Fitting a minibinder to a helix and loop of chorismate mutase

A lone phenylalanine marked the binding site on chorismate mutase from Novosphingobium sp. It sat on a helix rich in arginine and lysine, just before a short loop, and a 68-residue minibinder was modelled against this surface. All structures and binding effects described here were computed, and none was measured.

Target sequence: MHAELDTIDRALIELLSRRFALMRKPAHFACADDLSDESWHRQLILTARKLAFEQNVPVGLVADMWDRLTDASIALQRQAHARLRVIGD

Starting binder: MSLRAQRTILIIILIKLKKAFRILERLIRRTRDSGRREDLEEKRDEVEMGIYDVMYDLRQAIEELEQQ

Backbone model:
């Protein structure tokens, strides 16, 4: 039981790491268009709710998680964007 | 509130949300202005989020009642 849960939790952290790495990439190559990003983030959260329901995961919990993930991703994108302005003059 | 009352209220809420979703989809199809259409799509998405929130709560209530 504990060994299986440890394996699952390690896989979850690995997936989160990959997710944050992907979220940082747009800051290197993308224009900062707030409207397009807002619509995209809205769709990600809606998809997460749908998947949570389909997979019998508490939808409220997943909604809260994706709110936090969205906030963190935006903060990381802002940090990466600020570095590009300083470095990429 | 009793579990049966909660189930009944959640069903009523779900019916109203699904009606609102259908109305919003009809308005989106009829709306040609991109700004107004985007506003409606946002509201439609918010209603759909509520639908999945309520559906999960309803499933939990039904399952708990079946265990009684």
């Amino acid at each position: 039981m504990h060994a299986e849960l440890d394996t699952i939790d390690r896989a979850l952290i690995e997936l989160l790491s990959r997710r944050f790495a992907l979220m940082r990439k747009p800051a290197h190559f993308a224009c900062a268009d707030d409207l397009s990003d807002e619509s995209w983030h809205r769709q990600l959260i809606l998809t997460a709710r749908k998947l949570a329901f389909e997979q019998n995961v508490p939808v409220g919990l997943v909604a809260d998680m994706w709110d936090r993930l969205t906030d963190a991703s935006i903060a990381l994108q802002r940090q990466a964007h600020a570095r590009l302005r300083v470095i990429g003059d | 509130m009793s579990l049966r009352a909660q189930r009944t209220i959640l069903i009523i809420i779900l019916i109203k949300l699904k009606k609102a979703f259908r109305i919003l989809e009809r308005l989106i199809r009829r709306t040609r202005d991109s700004g107004r259409r985007e506003d409606l799509e946002e509201k439609r998405d918010e209603v759909e989020m509520g639908i999945y929130d309520v559906m999960y709560d309803l499933r939990q209530a039904i399952e708990e009642l079946e265990q009684q």

The binder met the target with its second helix, where every substitution lay unless noted. Each round altered the template, meaning the best design so far, and was judged against it.

Round 1 made E38D+R59A. Binder Glu38 had no steady contact, while Arg59 rested on target Phe53 and hydrogen-bonded to its backbone and to target Asn56. With both substitutions, the binder was predicted to grip far worse. No reliable bound arrangement emerged. Losing the arginine's contacts was the likelier cause, although neither change was tested alone.

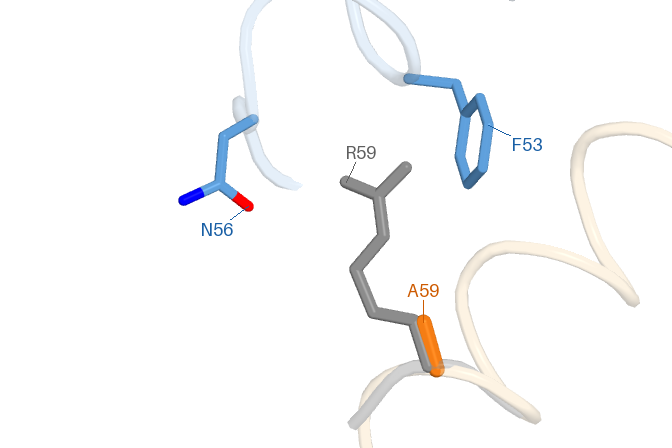
R59A beside target Phe53 and Asn56, with the old side chain gray, the new one orange and target residues blue. In every panel, a dashed line is a polar contact in that particular model; the text follows the consensus of the predictions, so the two can differ.

Round 2 tried Y52E, replacing a tyrosine that lay against target Lys50 and Phe53. Modelled binding dropped sharply. The variant could not be placed with confidence, which suggested that a negative charge near the lysine was no replacement for the ring's broad surface.

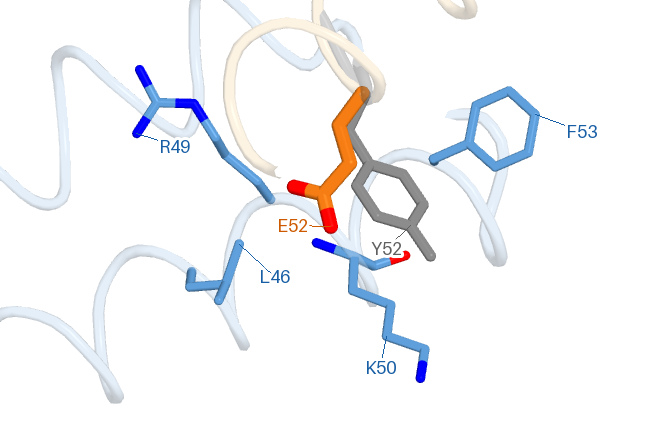
Y52E laid onto the template's pose, near target Leu46, Arg49, Lys50 and Phe53.

Round 3 combined E38D+D45Y. Binder Glu38 lacked a steady partner, whereas Asp45 touched target Leu46, formed a salt bridge with Arg42 and hydrogen-bonded to Gln43. The computed association was disfavored relative to the template. The binder's position became uncertain, perhaps because tyrosine could not supply the charge pair, though the two effects were not separated.

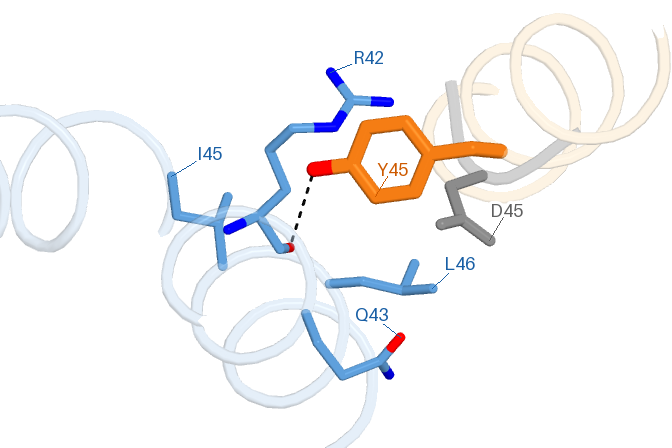
D45Y with target Arg42, Gln43, Ile45 and Leu46.

Round 4 made M49L, where methionine nestled among target Arg42, Leu46 and Arg49. The predicted grip was far worse, and no dependable complex resulted. Leucine is also hydrophobic, but it is shorter and branched, so reach and flexibility probably mattered here.

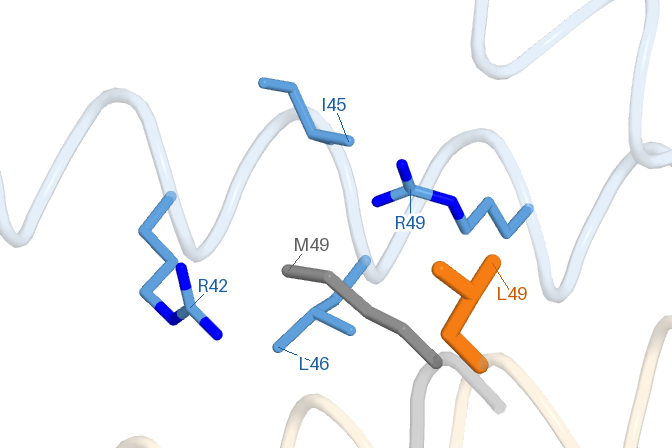
M49L with target Arg42, Ile45, Leu46 and Arg49.

Round 5 tried E38A+Q67A, at two binder positions without steady target contacts. Binding rose in the model, and this variant became the template. Neither alanine gained a contact, so the interface did not explain the improvement, and neither could be credited alone.

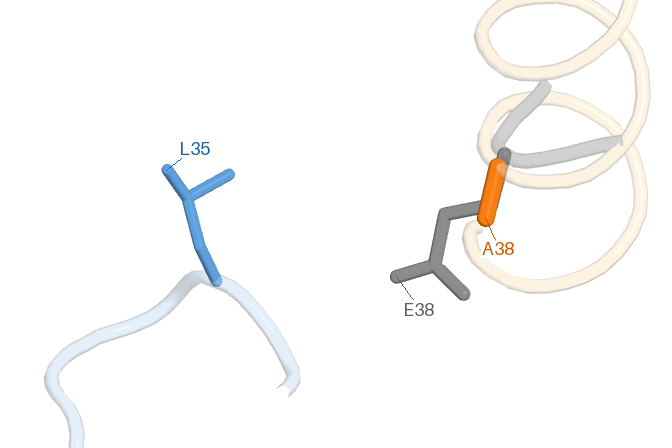
E38A with target Leu35.

Round 6 introduced M49W at the methionine lying against target Arg42, Leu46 and Arg49. The predicted association was strongly disfavored relative to the template. Tryptophan touched the same three residues, so the contacts alone gave no explanation. Its rigid bulk may have fitted less well than a slender, flexible chain.

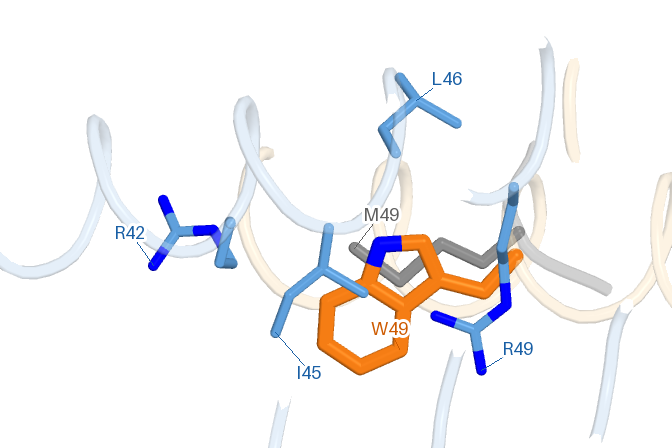
M49W with target Arg42, Ile45, Leu46 and Arg49.

Round 7 made M49E+R59Y, changing both that methionine and the arginine bonded to target Phe53 and Asn56. This binder was predicted to hold far more weakly. It had no clear placement. A charge had entered a packing position and the arginine's hydrogen-bonding group was gone, and either could have been responsible.

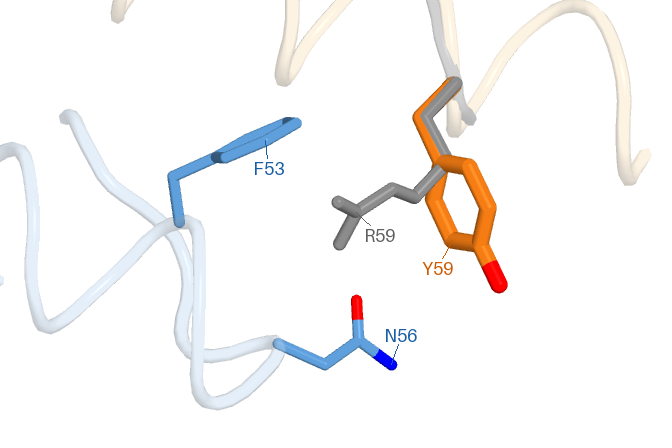
R59Y laid onto the template's pose, near target Phe53 and Asn56.

Round 8 tried D53V at the binder aspartate that formed a salt bridge with target Arg49. Computed binding fell steeply, leaving no trustworthy bound model. Valine cannot pair with arginine and is also a poor helix former, so both properties may have contributed.

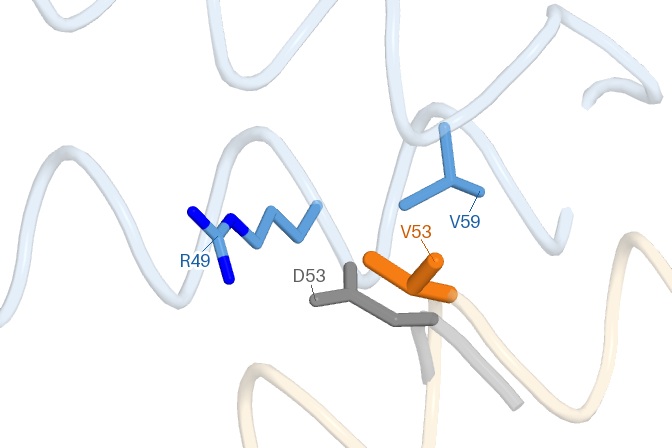
D53V with target Arg49 and Val59.

Round 9 combined E42Q+Y56K. Binder Glu42 leaned on target Arg42, and binder Tyr56 covered target Val57, Pro58 and Val59. The modelled association was heavily disfavored, and the geometry was unresolved. Lysine seemed a poor match for that nonpolar patch, although its effect was not isolated.

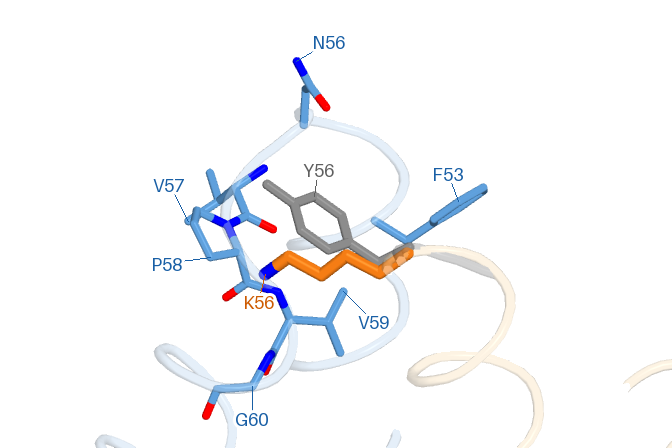
Y56K laid onto the template's pose, near target Phe53, Asn56, Val57, Pro58 and Val59.

Round 10 made Y52K at the tyrosine spanning target Lys50 and Phe53. With lysine there, the binder was expected to grip far worse. Its position could not be established. Both charges had now fared badly, pointing to loss of the ring as the shared cause.

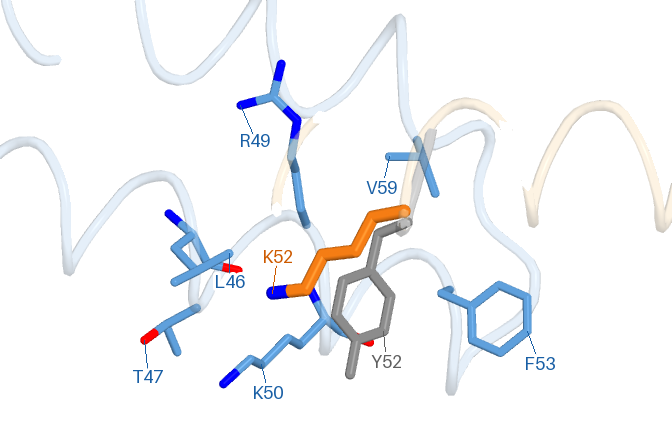
Y52K laid onto the template's pose, near target Leu46, Arg49, Lys50 and Phe53.

Round 11 tried Y56W at the tyrosine covering target Val57, Pro58 and Val59. Predicted binding rose, and the substitution joined the two alanines in the template. Tryptophan kept all three contacts and added target Asn56, while binder Glu48 came to rest against target Lys50. The larger ring probably covered the loop more fully.

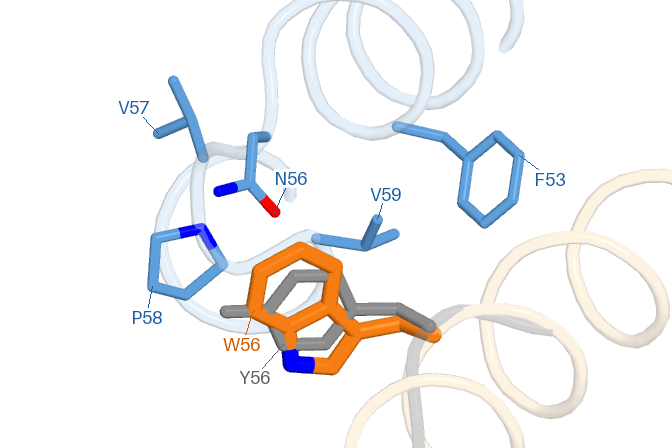
Y56W with target Phe53, Asn56, Val57, Pro58 and Val59.

Round 12 combined Y52E+R59F. Both original residues touched target Phe53, with the tyrosine also meeting Lys50 and the arginine Asn56. The computed association was far less favorable than the template's, with no credible docking. Y52E had already been very costly alone, so little could be inferred about the new phenylalanine.

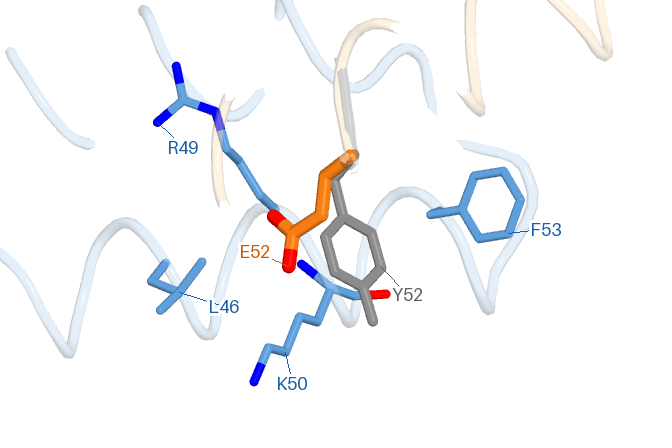
Y52E laid onto the template's pose, beside target Leu46, Arg49, Lys50 and Phe53.

Round 13 made D45W at the aspartate that paired with target Arg42 and hydrogen-bonded to Gln43. The binder was predicted to grip worse. Tryptophan lay against target Arg42 and Leu46 and bonded to the arginine's backbone, and binder Glu42 took up a salt bridge with that arginine. However, binder Met49 lost touch with target Arg42 and Leu46, as did binder Glu48 with target Lys50. The new contacts apparently did not repay the loss of the aspartate's bonds and its neighbors' packing.

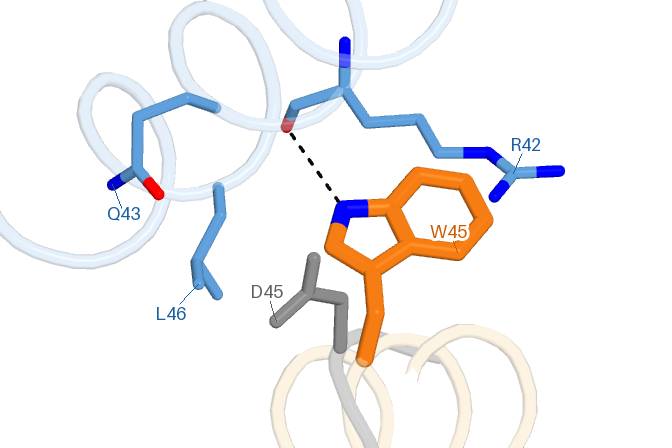
D45W with target Arg42, Gln43 and Leu46.

Round 14 tried E42K+E63Q. Binder Glu42 rested on target Arg42, while binder Glu63 had no steady partner. Modelled binding held about level, and the template was retained. The lysine still touched target Arg42 and added a salt bridge to target Glu38. Such pairs at an interface's edge often yield little, because water competes for both charges.

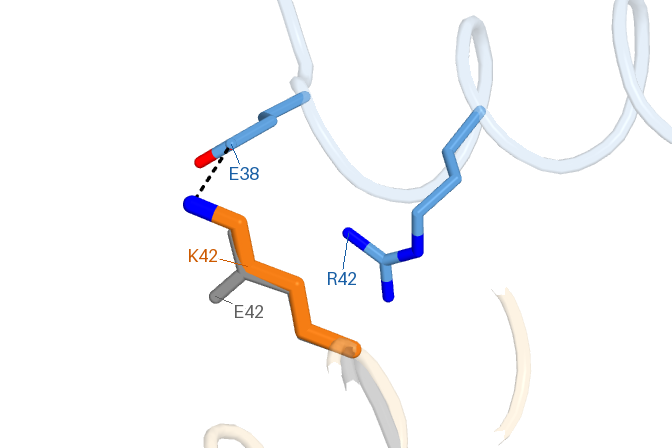
E42K with target Glu38 and Arg42.

Round 15 introduced R59Q at the arginine that lay on target Phe53 and bonded to its backbone and to Asn56. The predicted association was disfavored relative to the template. Glutamine only grazed those two residues. Although it can donate hydrogen bonds, it probably lacked the reach to make them here.

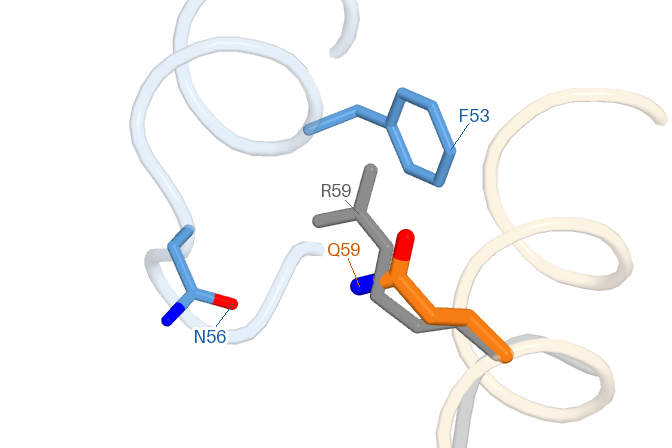
R59Q with target Phe53 and Asn56.

Round 16 made M49L+M55F. Binder Met49 contacted target Arg42, Leu46 and Arg49, and binder Met55 contacted target Phe53. The computed grip was far worse, with no well-defined complex. M49L alone had done similar damage, leaving the effect of M55F unknown.

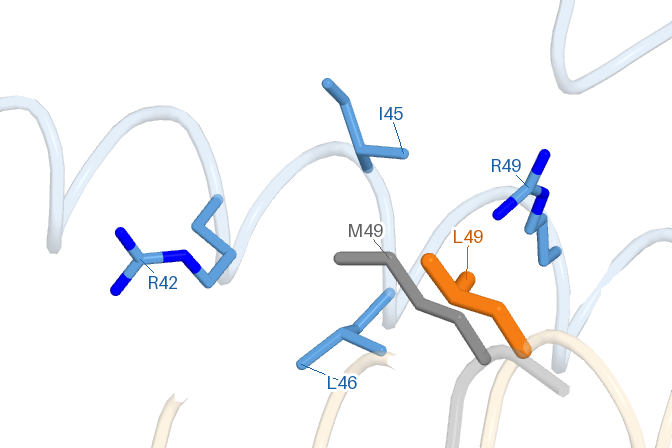
M49L beside target Arg42, Ile45, Leu46 and Arg49.

Round 17 tried Y52Q at the tyrosine against target Lys50 and Phe53. Binding dropped greatly in the model, and the binder could not be reliably positioned. A neutral replacement had now behaved like the charged ones, strengthening the inference that the aromatic surface mattered.

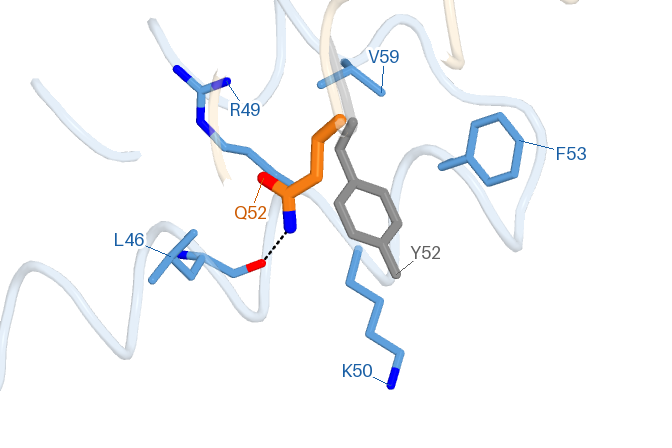
Y52Q with target Leu46, Arg49, Lys50, Phe53 and Val59.

Round 18 combined R22N+V54T, on the binder's first and second helices respectively. Neither original residue had a steady target contact. The predicted association was on par with the template, which stayed unchanged. The new residues also found no partners, consistent with positions outside the interface.

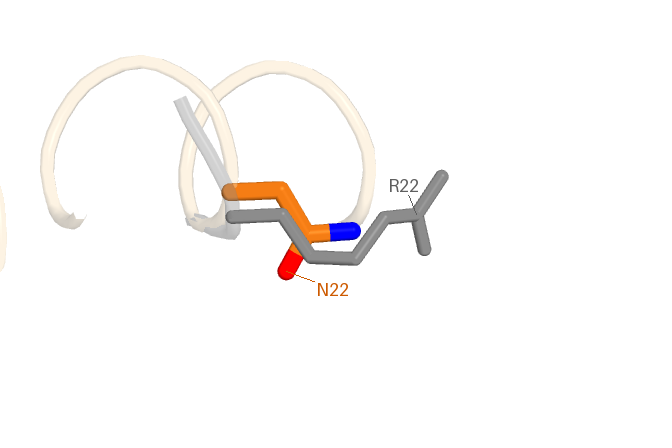
R22N, with no target residue close enough to be drawn.

Round 19 made E41K at a glutamate that only brushed target Arg42. This binder was predicted to grip about the same, and the substitution was not kept. Lysine made no lasting contact, suggesting that the position was too peripheral for its charge to matter much.

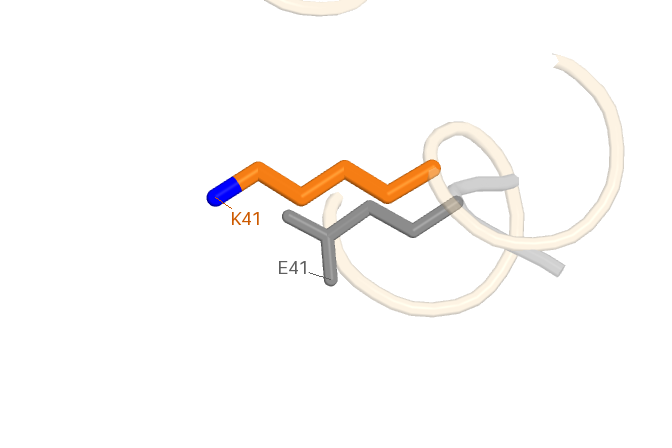
E41K, with no target residue near enough to be shown.

The best design was the template established in round 11, carrying E38A+Y56W+Q67A. It was predicted to bind far better than the starting binder, and its confidently modelled interface included a salt bridge from binder Glu48 to target Lys50.

Final binder: MSLRAQRTILIIILIKLKKAFRILERLIRRTRDSGRRADLEEKRDEVEMGIYDVMWDLRQAIEELEAQ

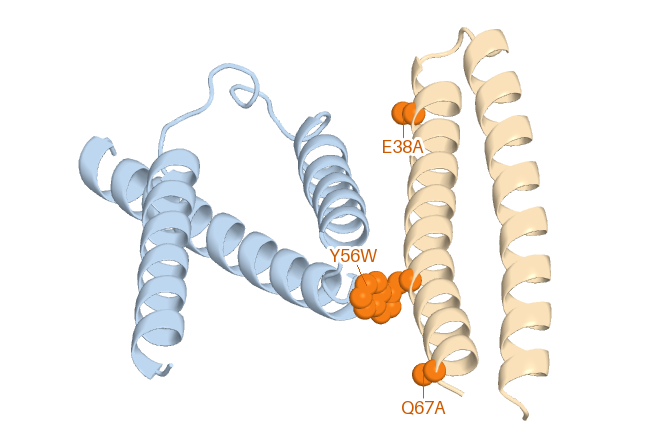
The final complex, with the target pale blue, the binder pale orange and side chains that differ from the start as orange spheres.

The predictions favored a binder helix with a nonpolar center supported by matched polar groups. At binder position 49 they preferred flexible methionine against target Arg42, Leu46 and Arg49. At position 52 they preferred tyrosine's ring against target Lys50 and Phe53, and at position 56 the larger ring of tryptophan over target Asn56 through Val59. Around these, they favored aspartates at 45 and 53 to pair with target Arg42 and Arg49, and arginine at 59 to reach target Asn56 and the backbone of Phe53. Binder Glu48 and Met55 also made contacts but were never tested alone, and the alanines at 38 and 67 were favored as a pair.

By the same predictions, the changes to avoid were branched or bulky residues at binder position 49, charged or amide side chains at 52, large rings at 45, loss of the acid at 53 and a shorter side chain at 59. The substitutions tried at 22, 41, 54 and 63, and lysine at 42, left computed binding about where it was.